# Minibinder mutations against a phage baseplate plug protein

The target was a phage baseplate plug family protein from Enterobacterales.

Target sequence: MTSSVSRLPLTTENQEFDSSISGVTYKFRLLWRGEFWTLDMMDSSGDAIINGIPLVTGVDLLGQYAHLSLGFSLYVINSTGDDDPTDTTLGVTSNLYIVTE

Starting binder: RKLSKKEIIQILLQLREMQDDEEMKDKIILVIIRVLRLDDDDEDDILEKVKEFMKLYFSESEFDDVYDDFLKLIQ

Backbone model:
């Protein structure tokens, strides 16, 4: 059993991109809501899987979605402490990691 | 004295910044995630848990140096 981690290369702007995780392509959208970030996750066709996941530091963002059997975890880790990502720290000191088991 | 989960994660983040190699940095992120997953019951032996987690991801040759650096940061 091999675990791996990769960092999603995010910026401090609203963004949308494709990412392949374990051979499956997803679309991700990061939106700044004025005080916090949300993550939307869509399938390769653009159909919603999960919308509006708040980016919170130090927890599995997908923890309540285990029933979807996605096969990976998402964590925000802040290199300077435990604050959640802001519109000046996302992709800088607060980074989003994909963890596959 | 006992170190909290939060303190251990901050020490591991410092250890990560000491590494030059991106693969070594990623292994430390995996250790941090293992610490984040620990239950409250496991916090009494958190230093032993960190040692076990490092052995999961670092080779024998990598482990000795990384664990020694971790112990130095605790002191």
């Amino acid at each position: 059993m091999t675990s791996s981690v990769s960092r999603l290369p995010l910026t401090t702007e609203n963004q949308e991109f494709d990412s392949s995780i374990s051979g499956v392509t997803y679309k991700f959208r990061l939106l700044w809501r004025g005080e916090f970030w949300t993550l939307d996750m869509m399938d390769s066709s653009g159909d919603a899987i999960i919308n509006g996941i708040p980016l919170v530091t130090g927890v599995d963002l997908l923890g309540q979605y285990a029933h979807l059997s996605l096969g990976f975890s998402l964590y925000v880790i802040n290199s300077t402490g435990d604050d959640d990502p802001t519109d000046t720290t996302l992709g800088v000191t607060s980074n989003l990691y994909i963890v596959t088991e | 004295r006992k170190l909290s989960k939060k303190e251990i994660i901050q020490i591991l983040l410092q250890l990560r910044e000491m590494q030059d190699d991106e693969e070594m940095k990623d292994k430390i992120i995996l250790v941090i995630i293992r610490v984040l997953r620990l239950d409250d019951d496991d916090e009494d032996d958190i230093l032993e848990k960190v040692k076990e987690f490092m052995k999961l991801y670092f080779s024998e040759s990598e482990f000795d140096d990384v664990y020694d650096d971790f112990l130095k940061l605790i002191q």

All structures and binding effects here were computational predictions, not measurements.

## L13->N, I33->F, Y57->S

Binder L13 rested against target S79, I33 against target Y75 and I77, and Y57 grazed target S3. With these mutations, predicted binding declined sharply.

N13 added a hydrogen bond to the target's N78 backbone, F33 also reached target Y97 and V99, and S57 lost contact. The added contacts did not explain the decline, and the starting binder remained the parent sequence.

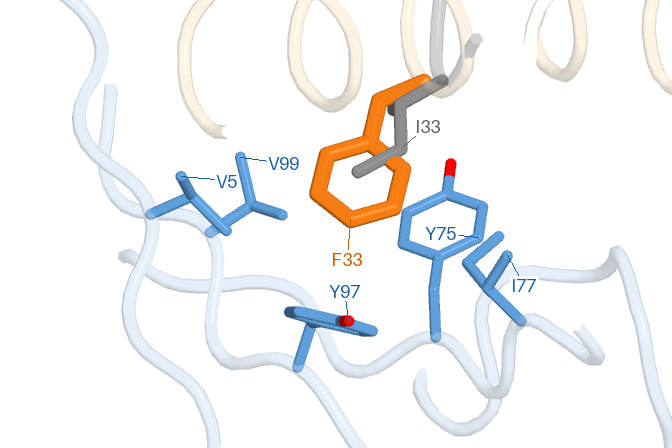
I33->F near target Y75, I77, Y97 and V99, with the old side chain gray, the new one orange and target residues blue. Dashes in these pictures mark polar contacts in a single prediction; a bond that most other predictions lack is treated as absent in the text.

## L13->M, L36->F, R37->H

Besides L13, this variant changed L36, which lay against target G58 and Y75, and R37, which hydrogen-bonded to target S73 and Y75 and salt-bridged to E101. It showed a computed loss in affinity.

M13 and F36 both reached target I77, but H37 kept only the Y75 bond. Shorter and mostly uncharged, histidine was probably a poor substitute for arginine.

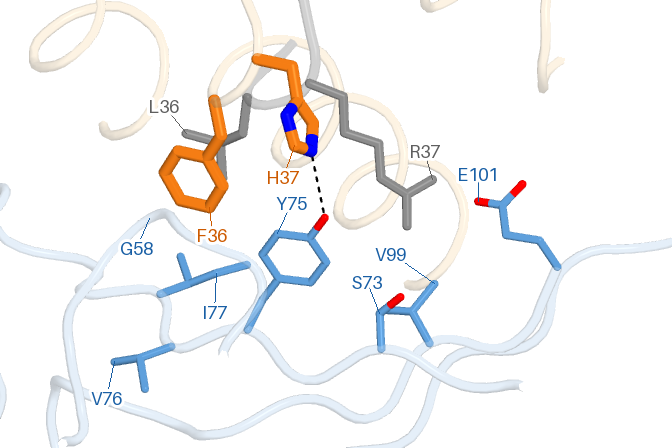
L36->F and R37->H near target G58, S73, Y75, I77 and E101.

## D26->Y, I29->L, L30->F

D26 and L30 touched target V5, while I29 sat against target I77 and Y97. This variant probably bound far less tightly.

No reliable complex emerged. Two new rings may have crowded the target's strand around V5, though no mutation was isolated.

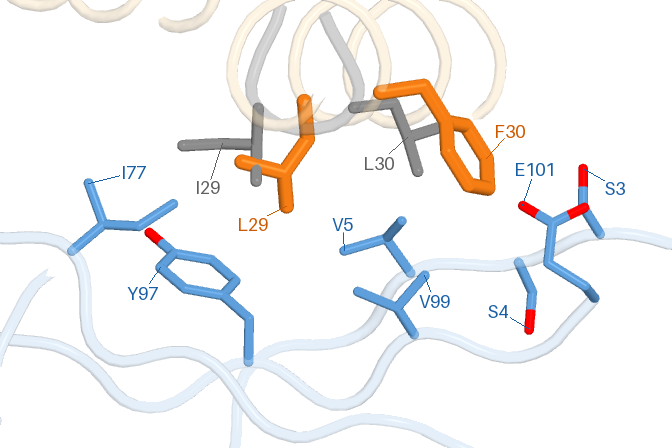
L30->F and I29->L near target V5, I77 and Y97.

## L13->K, L56->E, Y57->L

L13 contacted target S79, L56 had no stable partner, and Y57 brushed target S3. Binding was expected to be stronger than the parent sequence's.

K13 kept the S79 contact and hydrogen-bonded to the target backbone at N78 and G81, plausibly because lysine's long, charged side chain suited exposed carbonyls. E56 and L57 only skimmed the target, while binder R34 gained a hydrogen bond to target S3. All three mutations entered the parent sequence.

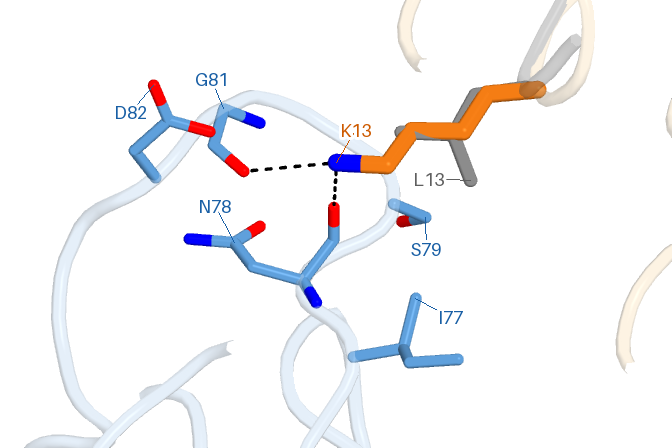
L13->K near target N78, S79 and G81.

## I33->Y, E56->A, L57->E

I33 leaned on target Y75, and E56 and L57 grazed target M1 and S3, respectively. The predicted advantage went to the parent sequence.

Positions 56 and 57 lost contact. Y33 reached target V99 and hydrogen-bonded to E101, which now paired with binder R34, while R37 lost all three polar partners. Tyrosine may have displaced that arginine.

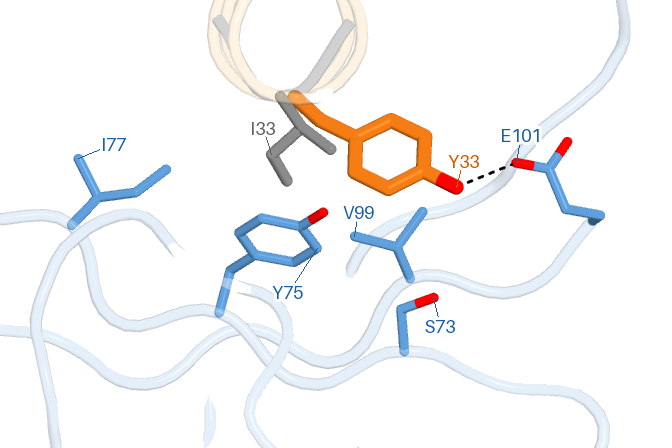
I33->Y near target Y75, V99 and E101.

## D26->V, R37->L, F58->I

D26 touched target V5, R37 held target S73, Y75 and E101, and binder F58 had no lasting contact. With these mutations, modelled binding fell steeply.

The binder found no dependable placement. Leucine could supply neither arginine's hydrogen bonds nor its charge, making R37->L the likeliest cause.

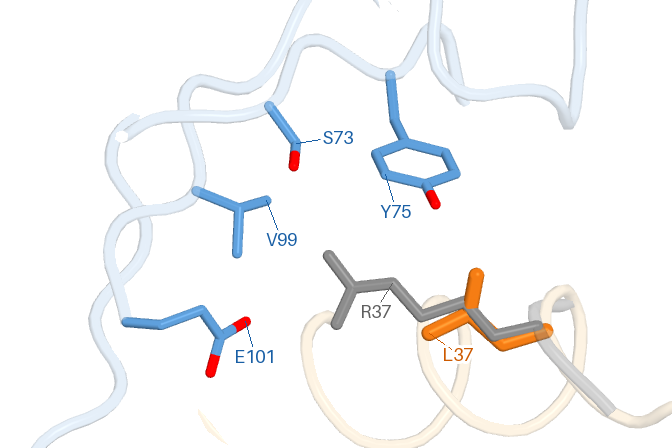
R37->L, overlaid on the parent sequence's pose, near target S73, Y75 and E101.

## D26->L, E52->M, D64->K

Of these residues, only D26 consistently met the target, at V5. Computed affinity was essentially unchanged.

L26 extended to target Y97, while M52 and K64 stayed off the interface. Leucine appeared tolerated, but the variant was not kept.

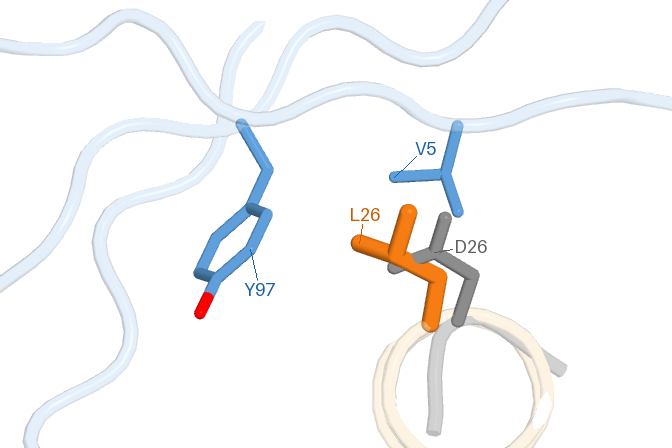
D26->L near target V5 and Y97.

## K6->T, Q10->D, K27->T

Binder K6 salt-bridged to target D82, Q10 skimmed target G81 and D82, and K27 had no regular partner. The variant probably bound about as tightly, and the parent sequence stayed.

T6 merely grazed D82, and D10 and T27 made no stable contact. The salt bridge seemed dispensable, as solvent-exposed ones often are.

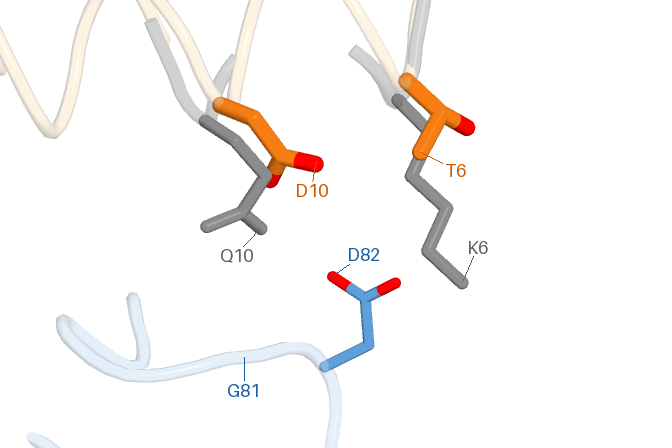
K6->T and Q10->D near target G81 and D82.

## L30->F, L36->A, E56->D

L30 covered target S3, S4 and V5, L36 met target G58 and Y75, and E56 brushed target M1. Binding was expected to be much weaker than the parent sequence's.

As with the earlier L30->F variant, no trustworthy pose appeared. Phenylalanine may have been too bulky, though alanine at 36 also removed hydrophobic surface.

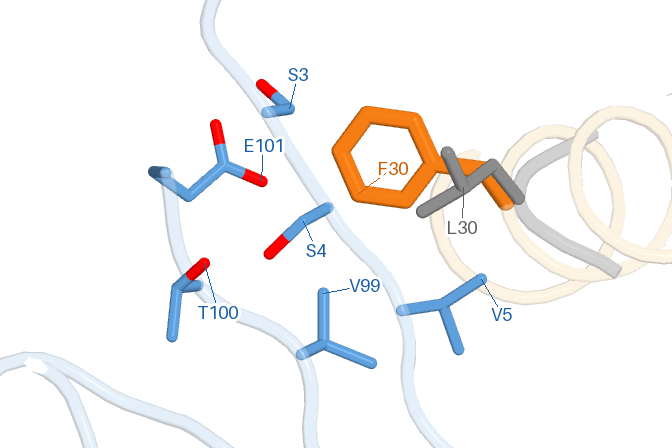
L30->F near target S3, S4 and V5.

## K6->R, I32->M, R37->Y

K6 paired with target D82, I32 lightly touched target I77, and R37 bonded to target S73, Y75 and E101. The predicted advantage lay heavily with the parent sequence.

The complex could not be placed with confidence. The first two swaps were conservative, so suspicion fell on tyrosine, which could not replace the salt bridge.

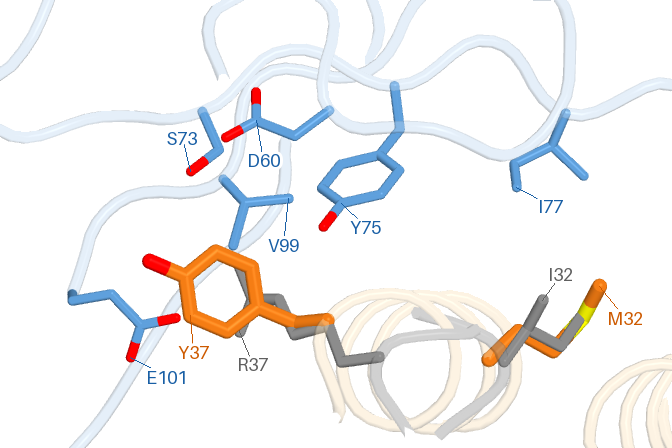
R37->Y and I32->M near target S73, Y75, I77 and E101.

## K13->N, M24->E, L57->Y

K13 bonded to the target backbone at N78 and G81, M24 had no steady partner, and L57 grazed target S3. With these mutations, predicted binding held steady, and they were not kept.

N13 retained the N78 bond, Y57 settled against target M1, and R34 lost its bond to target S3. Asparagine thus seemed acceptable at 13, pointing to I33->F or Y57->S in the first variant's decline.

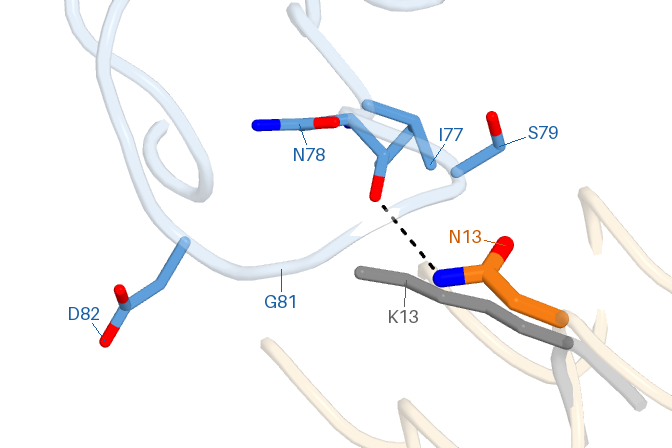
K13->N near target N78, S79 and G81.

## R16->K, L30->V, E56->N

R16 hydrogen-bonded to target Y97, L30 lay along target S3 to V5, and E56 skimmed target M1. The variant showed a computed loss in affinity.

K16 lost contact and N56 brushed target T2. V30 kept leucine's partners but may have filled the space less well. The missing Y97 bond was another possible cause.

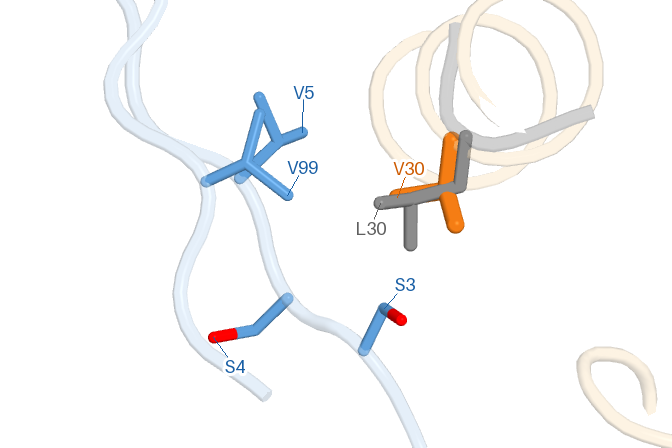
L30->V near target S3, S4 and V5.

## D26->Y, R37->Q, L57->F

D26 met target V5, R37 engaged target S73, Y75 and E101, and L57 just reached target S3. This variant probably bound much less tightly.

No convincing binding mode remained. Glutamine lacked arginine's charge and reach, but Y26 had also appeared in an earlier variant without a reliable pose, so either could have been responsible.

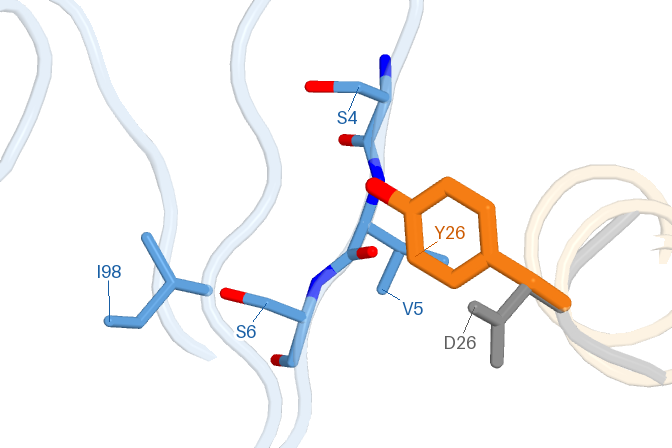
D26->Y, overlaid on the parent sequence's pose, near target S4, V5 and S6.

## D26->L, R34->F, F53->W

D26 touched target V5, R34 hydrogen-bonded to target S3, and F53 made no persistent contact. We'd expect stronger binding than the parent sequence's.

L26 contacted target V5, S6 and Y97, F34 lay against target S3, and W53 stayed off the interface. Binder L30 and I33 reached target V99, while R16 lost its Y97 bond. Broader hydrophobic coverage plausibly helped, but D26->L had appeared in a neutral variant, so it could not take sole credit. All three joined the parent sequence.

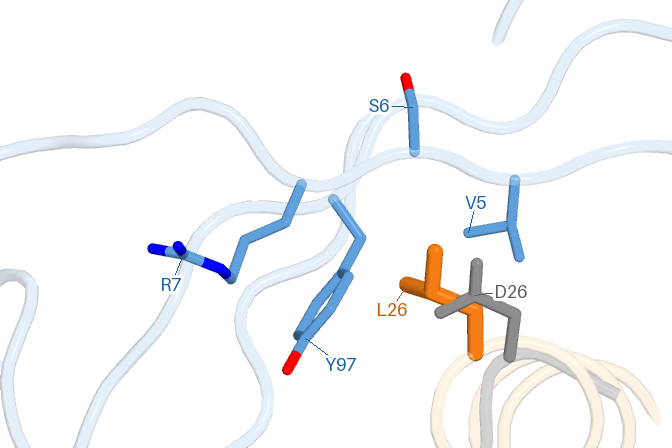
D26->L near target V5, S6 and Y97.

## K6->L, E17->Y, L30->Q

K6 paired with target D82, E17 grazed target S79, and L30 covered target S3 to V5 and V99. The parent sequence had the predicted advantage.

L6 and Y17 made no stable contact. Q30 hydrogen-bonded to target S3 but left V99, and F34 lost S3. Since K6 had seemed dispensable, a polar amide in leucine's hydrophobic site was the likelier cost, despite a new salt bridge from binder E22 to target R7.

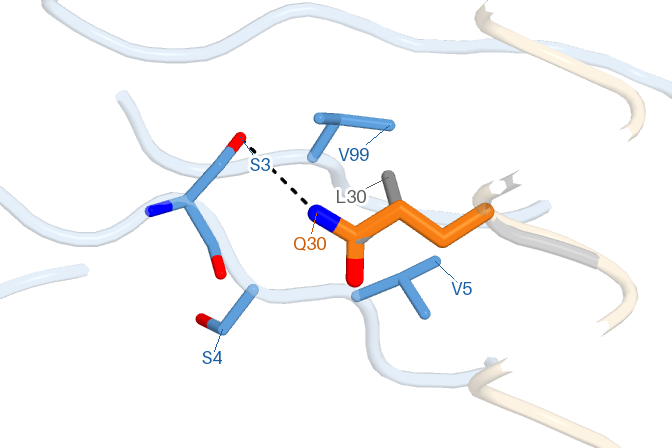
L30->Q near target S3, V5 and V99.

## K13->S, I29->L, R37->N

K13 bonded to the target's N78 and G81 backbone, I29 contacted target I77 and Y97, and R37 held target S73, Y75 and E101. With these mutations, predicted binding dropped sharply.

No credible pose was found. Short, neutral asparagine probably could not span arginine's partners, though I29->L had also accompanied an earlier collapse.

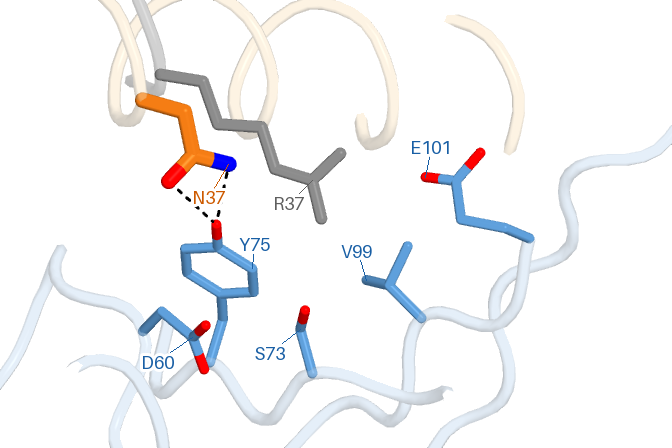
R37->N near target S73, Y75 and E101.

## What the predictions favored

The best design carried L13->K, D26->L, R34->F, F53->W, L56->E and Y57->L. It had a confidently modelled interface and was predicted to bind better than the starting binder.

Final binder: RKLSKKEIIQILKQLREMQDDEEMKLKIILVIIFVLRLDDDDEDDILEKVKEWMKELFSESEFDDVYDDFLKLIQ

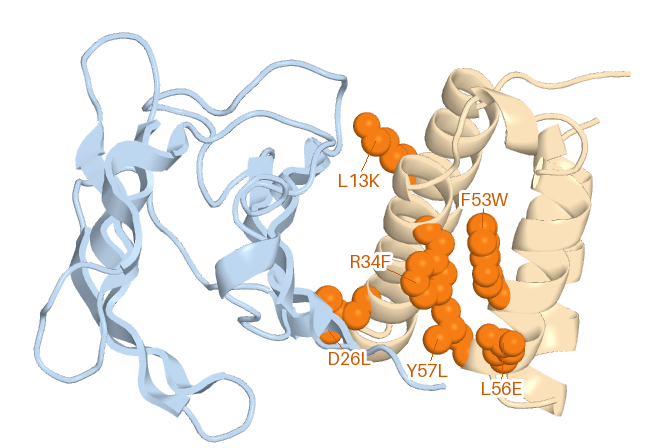
The final complex, with the target pale blue, the binder pale orange and changed side chains as orange spheres.

The binder's second helix carried most of the interface. The predictions favored aliphatic L26, I29, L30 and I33 over the target's V5, Y75, I77, Y97 and V99, flanked by F34 at target S3 and L36 at target G58. They also favored arginine at 37, bridging target S73, Y75 and E101: every variant replacing it fared worse. At 13, lysine or asparagine could bond to the target backbone, while K6's salt bridge appeared optional.

The changes to avoid were aromatics at 26, 30 or 33, smaller or polar residues at 30, and leucine at 29, although each was only ever tested alongside other mutations.